Mutating a nanobody against a DUF4296 protein

The target is a DUF4296 domain-containing protein from Cytophagales, and the sequence used here may be just one domain of it. The binding site is mostly helical, with a short loop alongside, and offers a mix of aromatic, aliphatic, polar and charged side chains.

Target sequence: MRTIKWAVMLIFLSCNENSKPPKDILGREKMAEILADIHMAESRVSKMNLRSMDSSVVVFSKLQQDIWAKYEVDSSLYNKSYSYYASNPEAMNSLYEIVTQKLEKTDTTSVKQ

Starting nanobody: QVQLVESGGGLVQAGGSLRLSCAASESISRNTVMGWFRQAPGPEREFVATIRVALGITYYRNSVKGRFTISRDNAKNTVYLQMNNMKPEDTAVYYCAATDGAFLFFLEDFDYWGQGTQVTVSS

Predicted structure:
């Protein structure tokens, strides 16, 4: 009886991450700029008093596309970056300190929209 | 694992007020969306209100706008639903829900749900 089985399983066991996140995510400052704009868009759509959730999603999706164009990012890069921060509580807390500061500057220097 | 516990349900007369509370079992993420949904007999569960907890940005079902207010107390990991000028149509089981991964408007993606609290509005 001859079975040729490669020990490919060792790669799975030894390929445990070296405690580092993927290097191709958005940095904290840029992610915070994008999130601040997203939350301003959320607030804007909420105030439009649209008749349905479907209408709110359509309008928000348009604003979100404008945000992607502004920062030269796509939904894939944003979603990957968001997942990293969402799974790392200290990173998320640090990120939202910056987001909150950016939103407070907008509120104190301009009329809420 | 986050657990959500609703309280404050009960019987109220039409035109009355009631305040629901939803306490989270542990600290929630700064980007958490929490909200209230309700289930009357027959139709599927419907959205009532959501809040982006860290920022206080809210979104309401149109039929409750101006009558209901969602708010938060981040020190207590709790959100509230103040229900004023209640109507028989508001009678339902009210559920608290939470998610870290949704935008404020993507209401199908809630990860955590409470057990529900009955609200009954008599005429």
């Amino acid at each position: 009886m001859r079975t040729i089985k490669w020990a490919v399983m060792l790669i799975f066991l030894s390929c445990n991450e070296n405690s580092k996140p993927p290097k191709d995510i958005l940095g904290r400052e840029k992610m915070a700029e994008i999130l601040a704009d997203i939350h301003m868009a959320e607030s804007r759509v909420s105030k439009m008093n649209l008749r349905s959730m479907d209408s709110s999603v359509v309008v928000f999706s348009k604003l979100q596309q404008d945000i992607w164009a502004k920062y030269e990012v796509d939904s894939s890069l944003y979603n990957k970056s968001y997942s990293y921060y969402a799974s790392n509580p200290e990173a998320m807390n640090s990120l939202y300190e910056i987001v909150t500061q950016k939103l407070e500057k907008t509120d104190t220097t301009s009329v809420k929209q | 694992q986050v657990q959500l516990v609703e309280s404050g349900g009960g019987l109220v007369q039409a035109g009355g007020s009631l305040r629901l509370s939803c306490a989270a079992s542990e600290s929630i993420s700064r980007n958490t969306v929490m909200g209230w949904f309700r289930q009357a007999p027959g139709p599927e569960r419907e959205f009532v209100a959501t809040i982006r907890v860290a920022l206080g940005i809210t979104y309401y079902r149109n039929s409750v706008k101006g009558r209901f207010t969602i708010s938060r107390d981040n020190a207590k990991n709790t959100v509230y639903l103040q229900m004023n000028n209640m109507k028989p149509e508001d009678t339902a089981v009210y559920y608290c829900a939470a998610t870290d991964g949704a935008f404020l408007f993507f209401l199908e993606d809630f990860d955590y749900w409470g057990q529900g609290t009955q609200v009954t509005v008599s005429s």

Residues are numbered sequentially along each chain, not by an antibody scheme. Every structure here, and every gain, loss or tie, is computed rather than measured.

The nanobody meets the target with its three binding loops, CDR1, CDR2 and CDR3, and a little framework. Each mutant is made from the running best and compared with it, beginning with the starting design.

Does D100V in CDR3 enhance predicted affinity? No, it is comparable. The aspartate's backbone hydrogen bonds to target Y82, whereas the valine only grazes that ring, and binder F103 loses touch with target Y78. Neither loss seems costly, and the starting design stays.

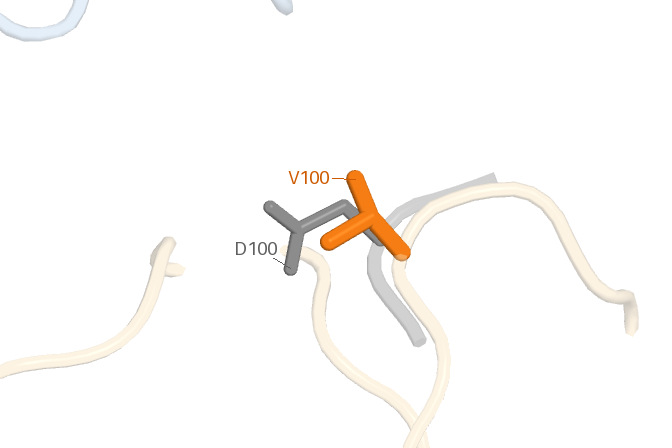
D100V, with no target residue near enough to draw; close-ups show the old side chain in gray, the new in orange and target residues in blue. Only one of the repeated predictions is pictured each time, with dashes for its possible hydrogen bonds; the discussion ignores those that don't recur across predictions.

Is A102S, also in CDR3, expected to bind more poorly? No, about the same. The alanine has no steady partner, while the serine rests against target Y78 and Y82. That added contact brings no clear benefit, and the mutation is set aside.

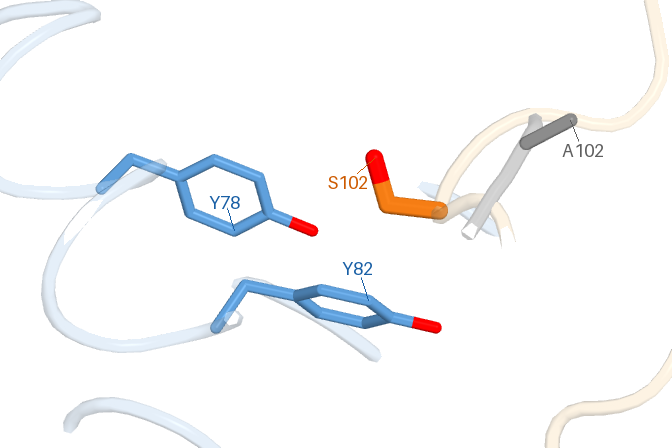
A102S with target Y78 and Y82, the old binder overlaid on the new pose.

Does R30L in CDR1 weaken or strengthen the modelled grip? Neither. Leucine lies against target Y96, as arginine does, and also reaches N93, while binder N31 loses target M92. Both side chains can offer hydrocarbon to a tyrosine ring, which may explain the tie. The arginine stays.

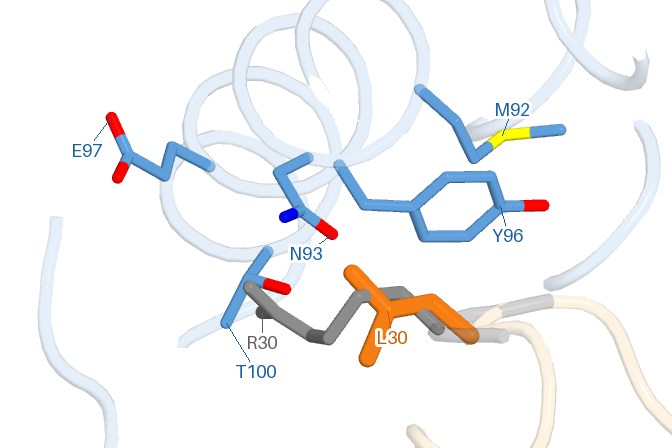
R30L with target M92, N93, Y96, E97 and T100.

Does the CDR3 mutant D100V+F106P show higher predicted affinity? Yes, and it becomes the running best. V100 has no steady contact, but position 106 switches from target V57 to M53, and binder L107 moves the opposite way, from M53 to V57. Proline restricts the backbone and may settle the loop against this hydrophobic pair. Since D100V alone is neutral, the gain probably comes from the proline or the combination.

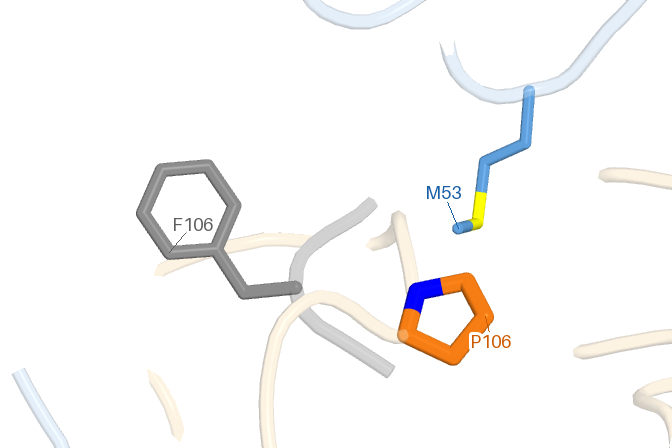
F106P with target M53, the old binder overlaid on the new pose.

Should we expect weaker binding from T58I in CDR2? No, it is comparable. Both residues hydrogen bond to target S46 through the backbone, an interaction that needs no particular side chain. The threonine is retained.

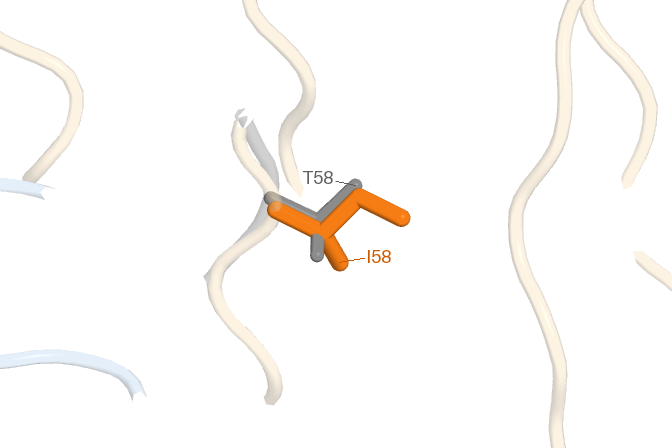
T58I, with no target residue near enough to draw.

Which way does D111F in CDR3 move the predicted grip? It weakens it. Neither residue has a steady target contact, so the contacts don't explain the loss. The aspartate may help shape its own loop, and it stays.

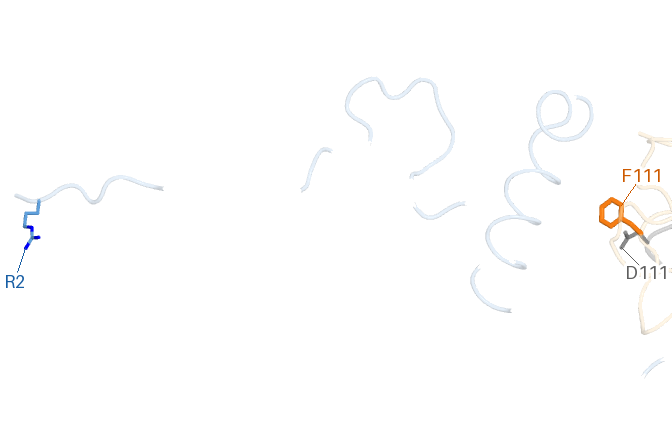
D111F with target R2.

Does R52I in CDR2 improve modelled affinity? No, it falls sharply. The arginine lies against target H39, hydrogen bonds to it and forms a salt bridge with E42. Isoleucine is short and nonpolar, so it can replace neither polar interaction, and the mutant cannot be placed reliably on the target. R52 looks like an anchor and is kept.

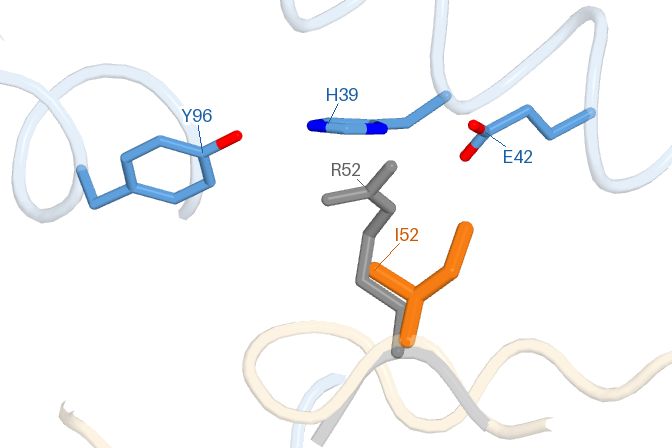
R52I overlaid on the earlier pose, with target H39, E42 and Y96.

Is the CDR2 mutant L55S+Y59H predicted to bind more poorly? Yes, much more poorly, with no trustworthy binding arrangement. In the running best, L55 sits against target H39 and L103, while Y59 touches S46, M53 and S56 and hydrogen bonds to S56. Both replacements are smaller and more polar, so either could be responsible. Neither goes forward.

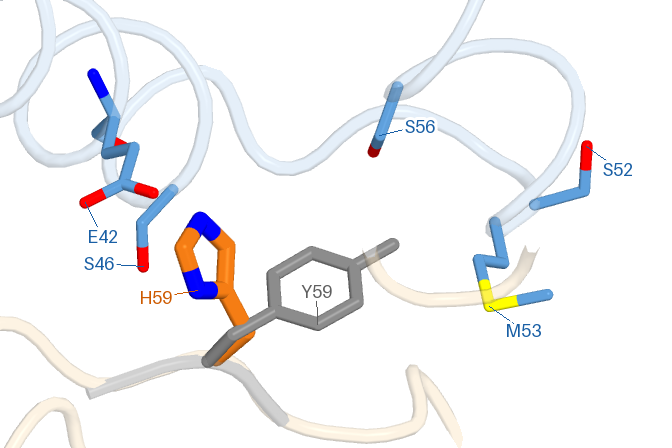
Y59H overlaid on the earlier pose, with target E42, S46, S52, M53 and S56.

Does A102Q in CDR3 loosen or tighten the computed grip? It tightens it, giving a new running best. Glutamine lies against target Y82, where alanine has no steady contact, though binder F105 loses target S56. Serine also touches Y82 without helping, so contact alone is unlikely to be the reason. Glutamine's longer reach and terminal amide may suit this patch better.

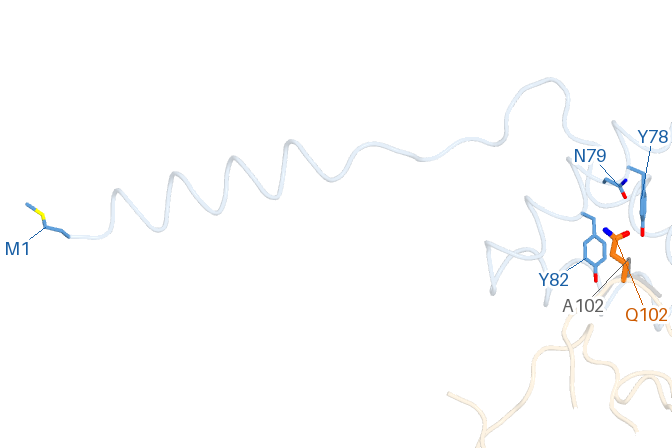
A102Q with target M1, Y78, N79 and Y82.

Does Y59L in CDR2 enhance predicted affinity? No, it is greatly diminished. Leucine keeps the contact with target M53 but gives up S46 and S56, including the hydrogen bond. Tyrosine stays, apparently because its ring and hydroxyl serve both the greasy and the polar parts of this surface.

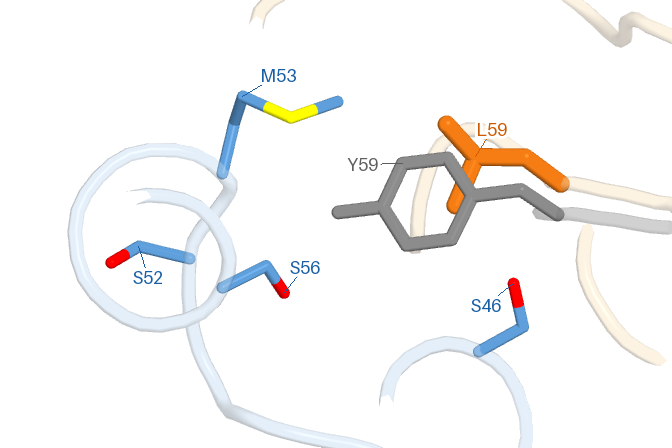
Y59L with target S46, S52, M53 and S56.

Is N31G in CDR1 expected to bind more poorly? No, more strongly, and it becomes the running best. Asparagine hydrogen bonds to target Y82 and touches M92 and Y96, all of which glycine merely brushes. However, binder R30 now contacts target N93 and makes a backbone hydrogen bond to it, and framework N62 settles against target R51. Removing the side chain may give CDR1 the room or flexibility to sit better.

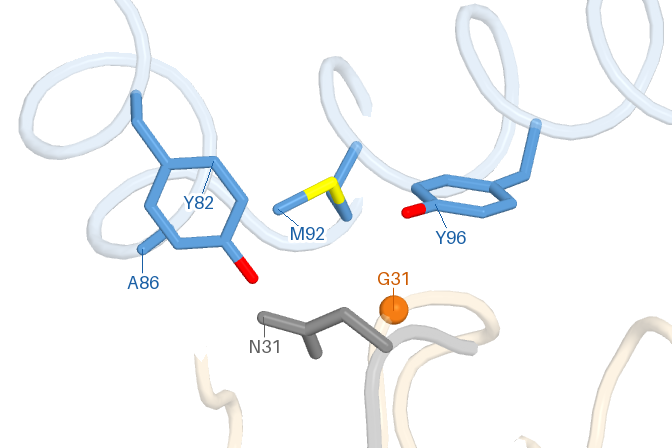
N31G with target Y82, A86, M92 and Y96.

Does G101A+L104Y in CDR3 weaken or strengthen the modelled hold? It weakens it. Both positions keep their backbone hydrogen bonds, 101 to target Y82 and 104 to E42, and binder F103 even gains target I38 and Q64. But binder Y59 lets go of target S56, and binder Q102 loses the hydrogen bond to target N79 that it has in the running best, while gaining a backbone one to Y82. Added bulk at either position may shift the fit, and both mutations are dropped.

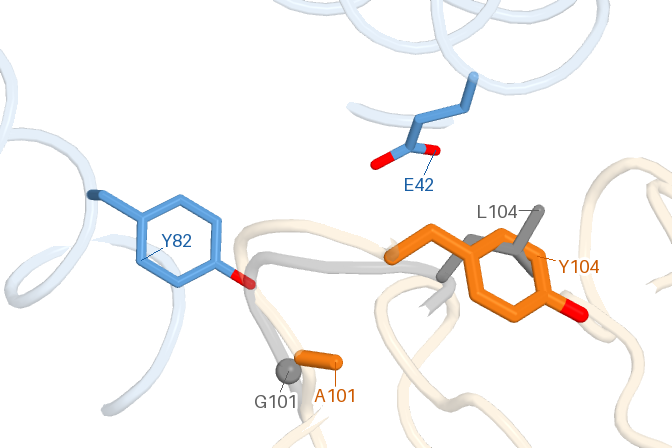
G101A+L104Y with target E42 and Y82.

Does L107Y in CDR3 raise predicted affinity? No, it lowers it. Leucine nestles against target M53 and V57, while tyrosine only skims them and D54. Binder F47 picks up M53, evidently without making up the difference. The smaller aliphatic side chain seems the better fit, and it remains.

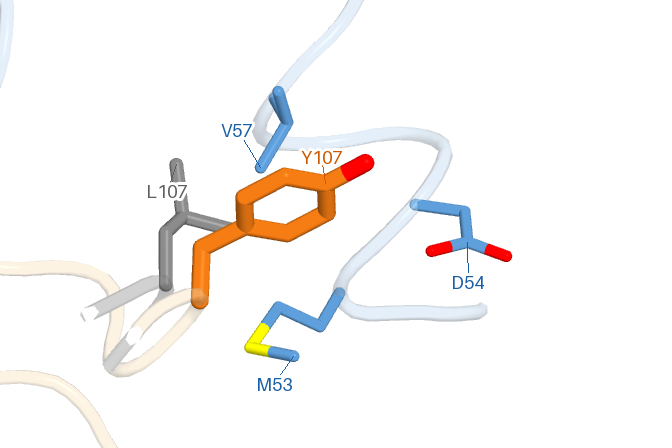
L107Y with target M53, D54 and V57.

Is G31V in CDR1 predicted to bind more poorly? Yes. Glycine's light touch on target Y82, M92 and Y96 gives way to no steady contact, and binder R30 loses both N93 and Y96 on the target. This fits the idea that a side chain here hinders the neighbouring residue's approach. Glycine stays.

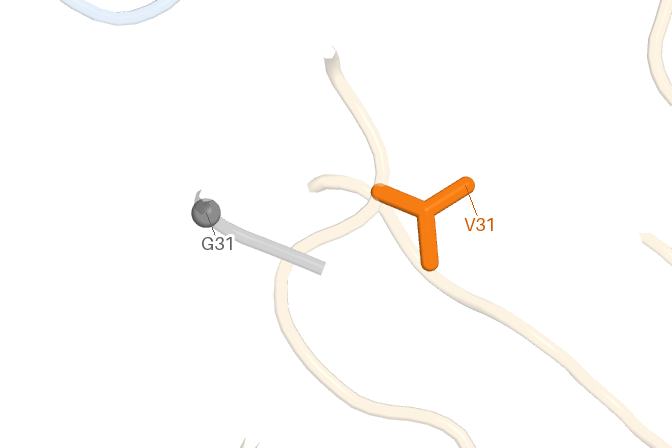
G31V, the old binder overlaid on the new pose, with no target residue near enough to draw.

Now that glycine sits next door, does R30L weaken or strengthen the computed grip? Again, neither. Leucine preserves the backbone hydrogen bond to target N93 and the contacts with N93 and Y96, but cannot make arginine's salt bridge to E97. That charge pair appears dispensable, though with nothing gained R30 is retained.

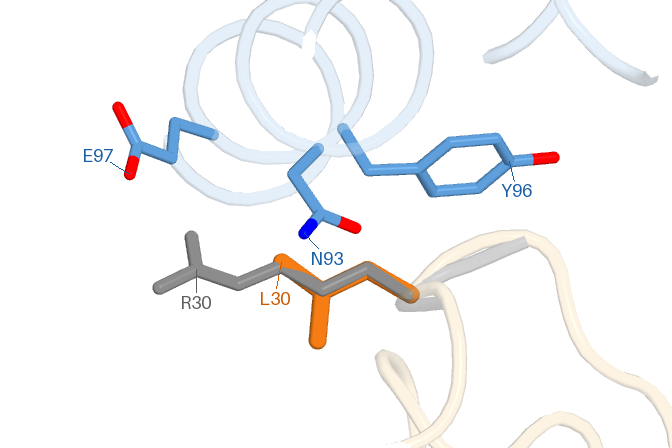
R30L with target N93, Y96 and E97.

Does F105Y in CDR3 enhance modelled affinity? No, it is comparable. Phenylalanine touches target E42, V45, M53 and F60, while tyrosine keeps F60 and adds V57. Binder R52 and I57 close in on target E42, and binder F47 on M53, perhaps compensating. The running best is unchanged.

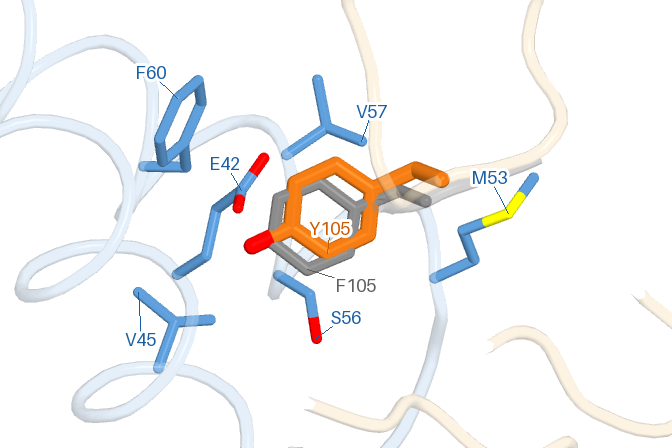
F105Y with target E42, V45, M53, S56, V57 and F60.

Should G31I+F105L, spanning CDR1 and CDR3, be expected to bind more poorly? Yes, far more poorly. I31 finds no steady partner, and binder R30 loses target N93 and Y96, as it does with valine at 31, now hydrogen bonding to the backbone of target A86. L105 trades all of phenylalanine's partners, including target F60, for S56 and V57. Either change could hurt, their shares cannot be separated, and neither is kept.

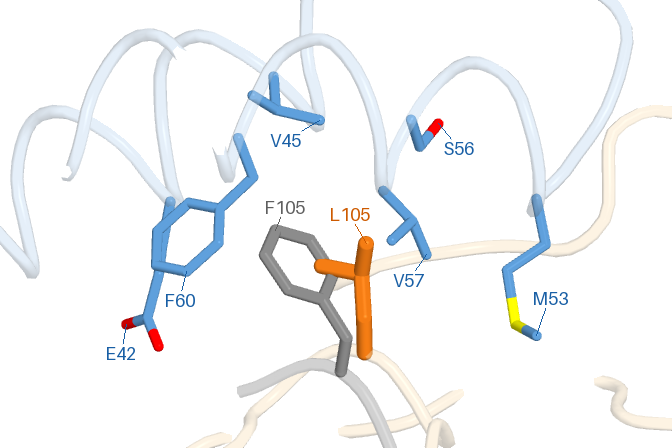
F105L with target E42, V45, M53, S56, V57 and F60.

What does L104V+F105Y in CDR3 do to the predicted grip? It weakens it. Valine keeps leucine's contact and backbone hydrogen bond with target E42, while Y105 holds E42 and F60 but not V45 or M53. F105Y alone is neutral, so suspicion falls on the valine or the pairing, although the contacts at 104 show no cause. Both are discarded.

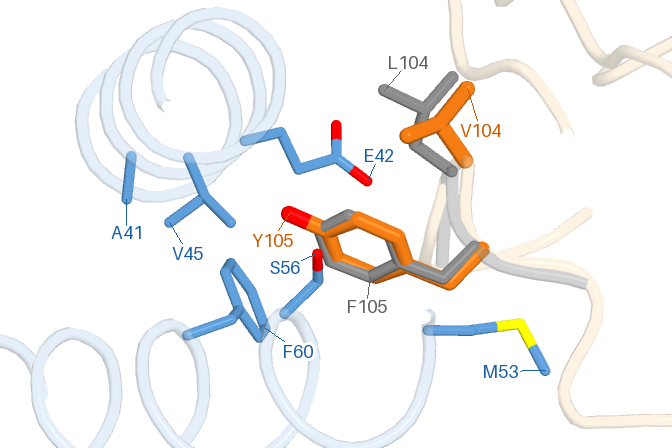
L104V+F105Y with target A41, E42, V45, M53, S56 and F60.

Does R52Y+A54R in CDR2 show enhanced predicted affinity? No, it is greatly reduced. Tyrosine still touches target H39 and hydrogen bonds to E42, but the salt bridge and the hydrogen bond to H39 are gone. R54 finds no steady partner where alanine brushes target Y96 and T100. Losing R52 is a plausible cause, given R52I, but A54R may contribute, and neither is adopted.

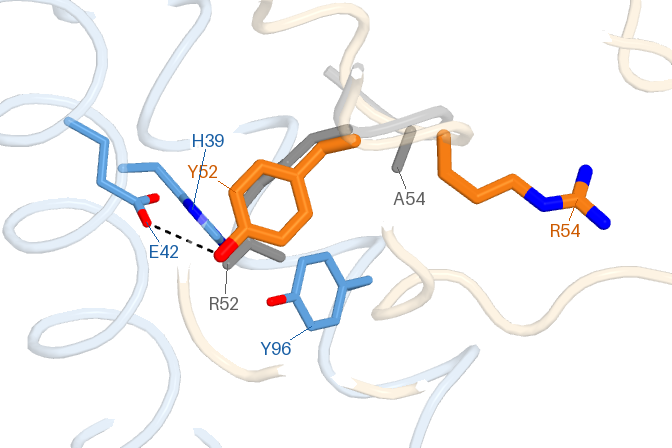
R52Y+A54R with target H39, E42 and Y96.

The best design overall carries N31G+D100V+A102Q+F106P. It is predicted to bind far better than the start, and its interface is modelled with confidence.

Final nanobody: QVQLVESGGGLVQAGGSLRLSCAASESISRGTVMGWFRQAPGPEREFVATIRVALGITYYRNSVKGRFTISRDNAKNTVYLQMNNMKPEDTAVYYCAATVGQFLFPLEDFDYWGQGTQVTVSS

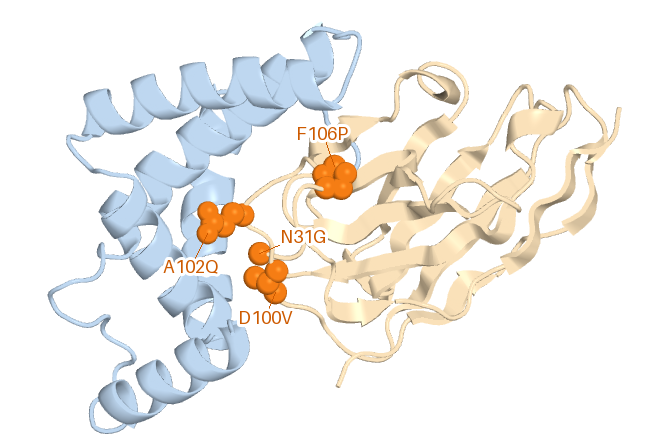
The final complex, with the target in pale blue, the binder in pale orange and the side chains that differ from the start as orange spheres.

So what does this target want? The predictions favor two anchors in CDR2: a long, positive arginine at 52 for target H39 and E42, and a tyrosine at 59 to span target S46, M53 and S56. Replacing either alone with an aliphatic residue is very costly. Binder L55 and I57 add hydrophobic contact around target H39, and framework N62 and K65 hydrogen bond to the target's N49 to R51 stretch, though none of these four is tested alone.

In CDR3, the predictions favor an aromatic ring at 105 against target F60, followed by proline at 106 and leucine at 107 over target M53 and V57. Glutamine at 102 suits target N79 and Y82. Binder G101 and L104 make backbone hydrogen bonds to target Y82 and E42 and are best left alone, as is D111 despite its lack of steady contact. In CDR1, glycine at 31 appears to let residue 30 settle on target N93 and Y96, while positions 30, 58 and 100 tolerate the hydrophobic swaps tried.

The changes to avoid are those that remove the polar groups at 52 or 59, put a branched side chain at 31, or place a tyrosine at 107.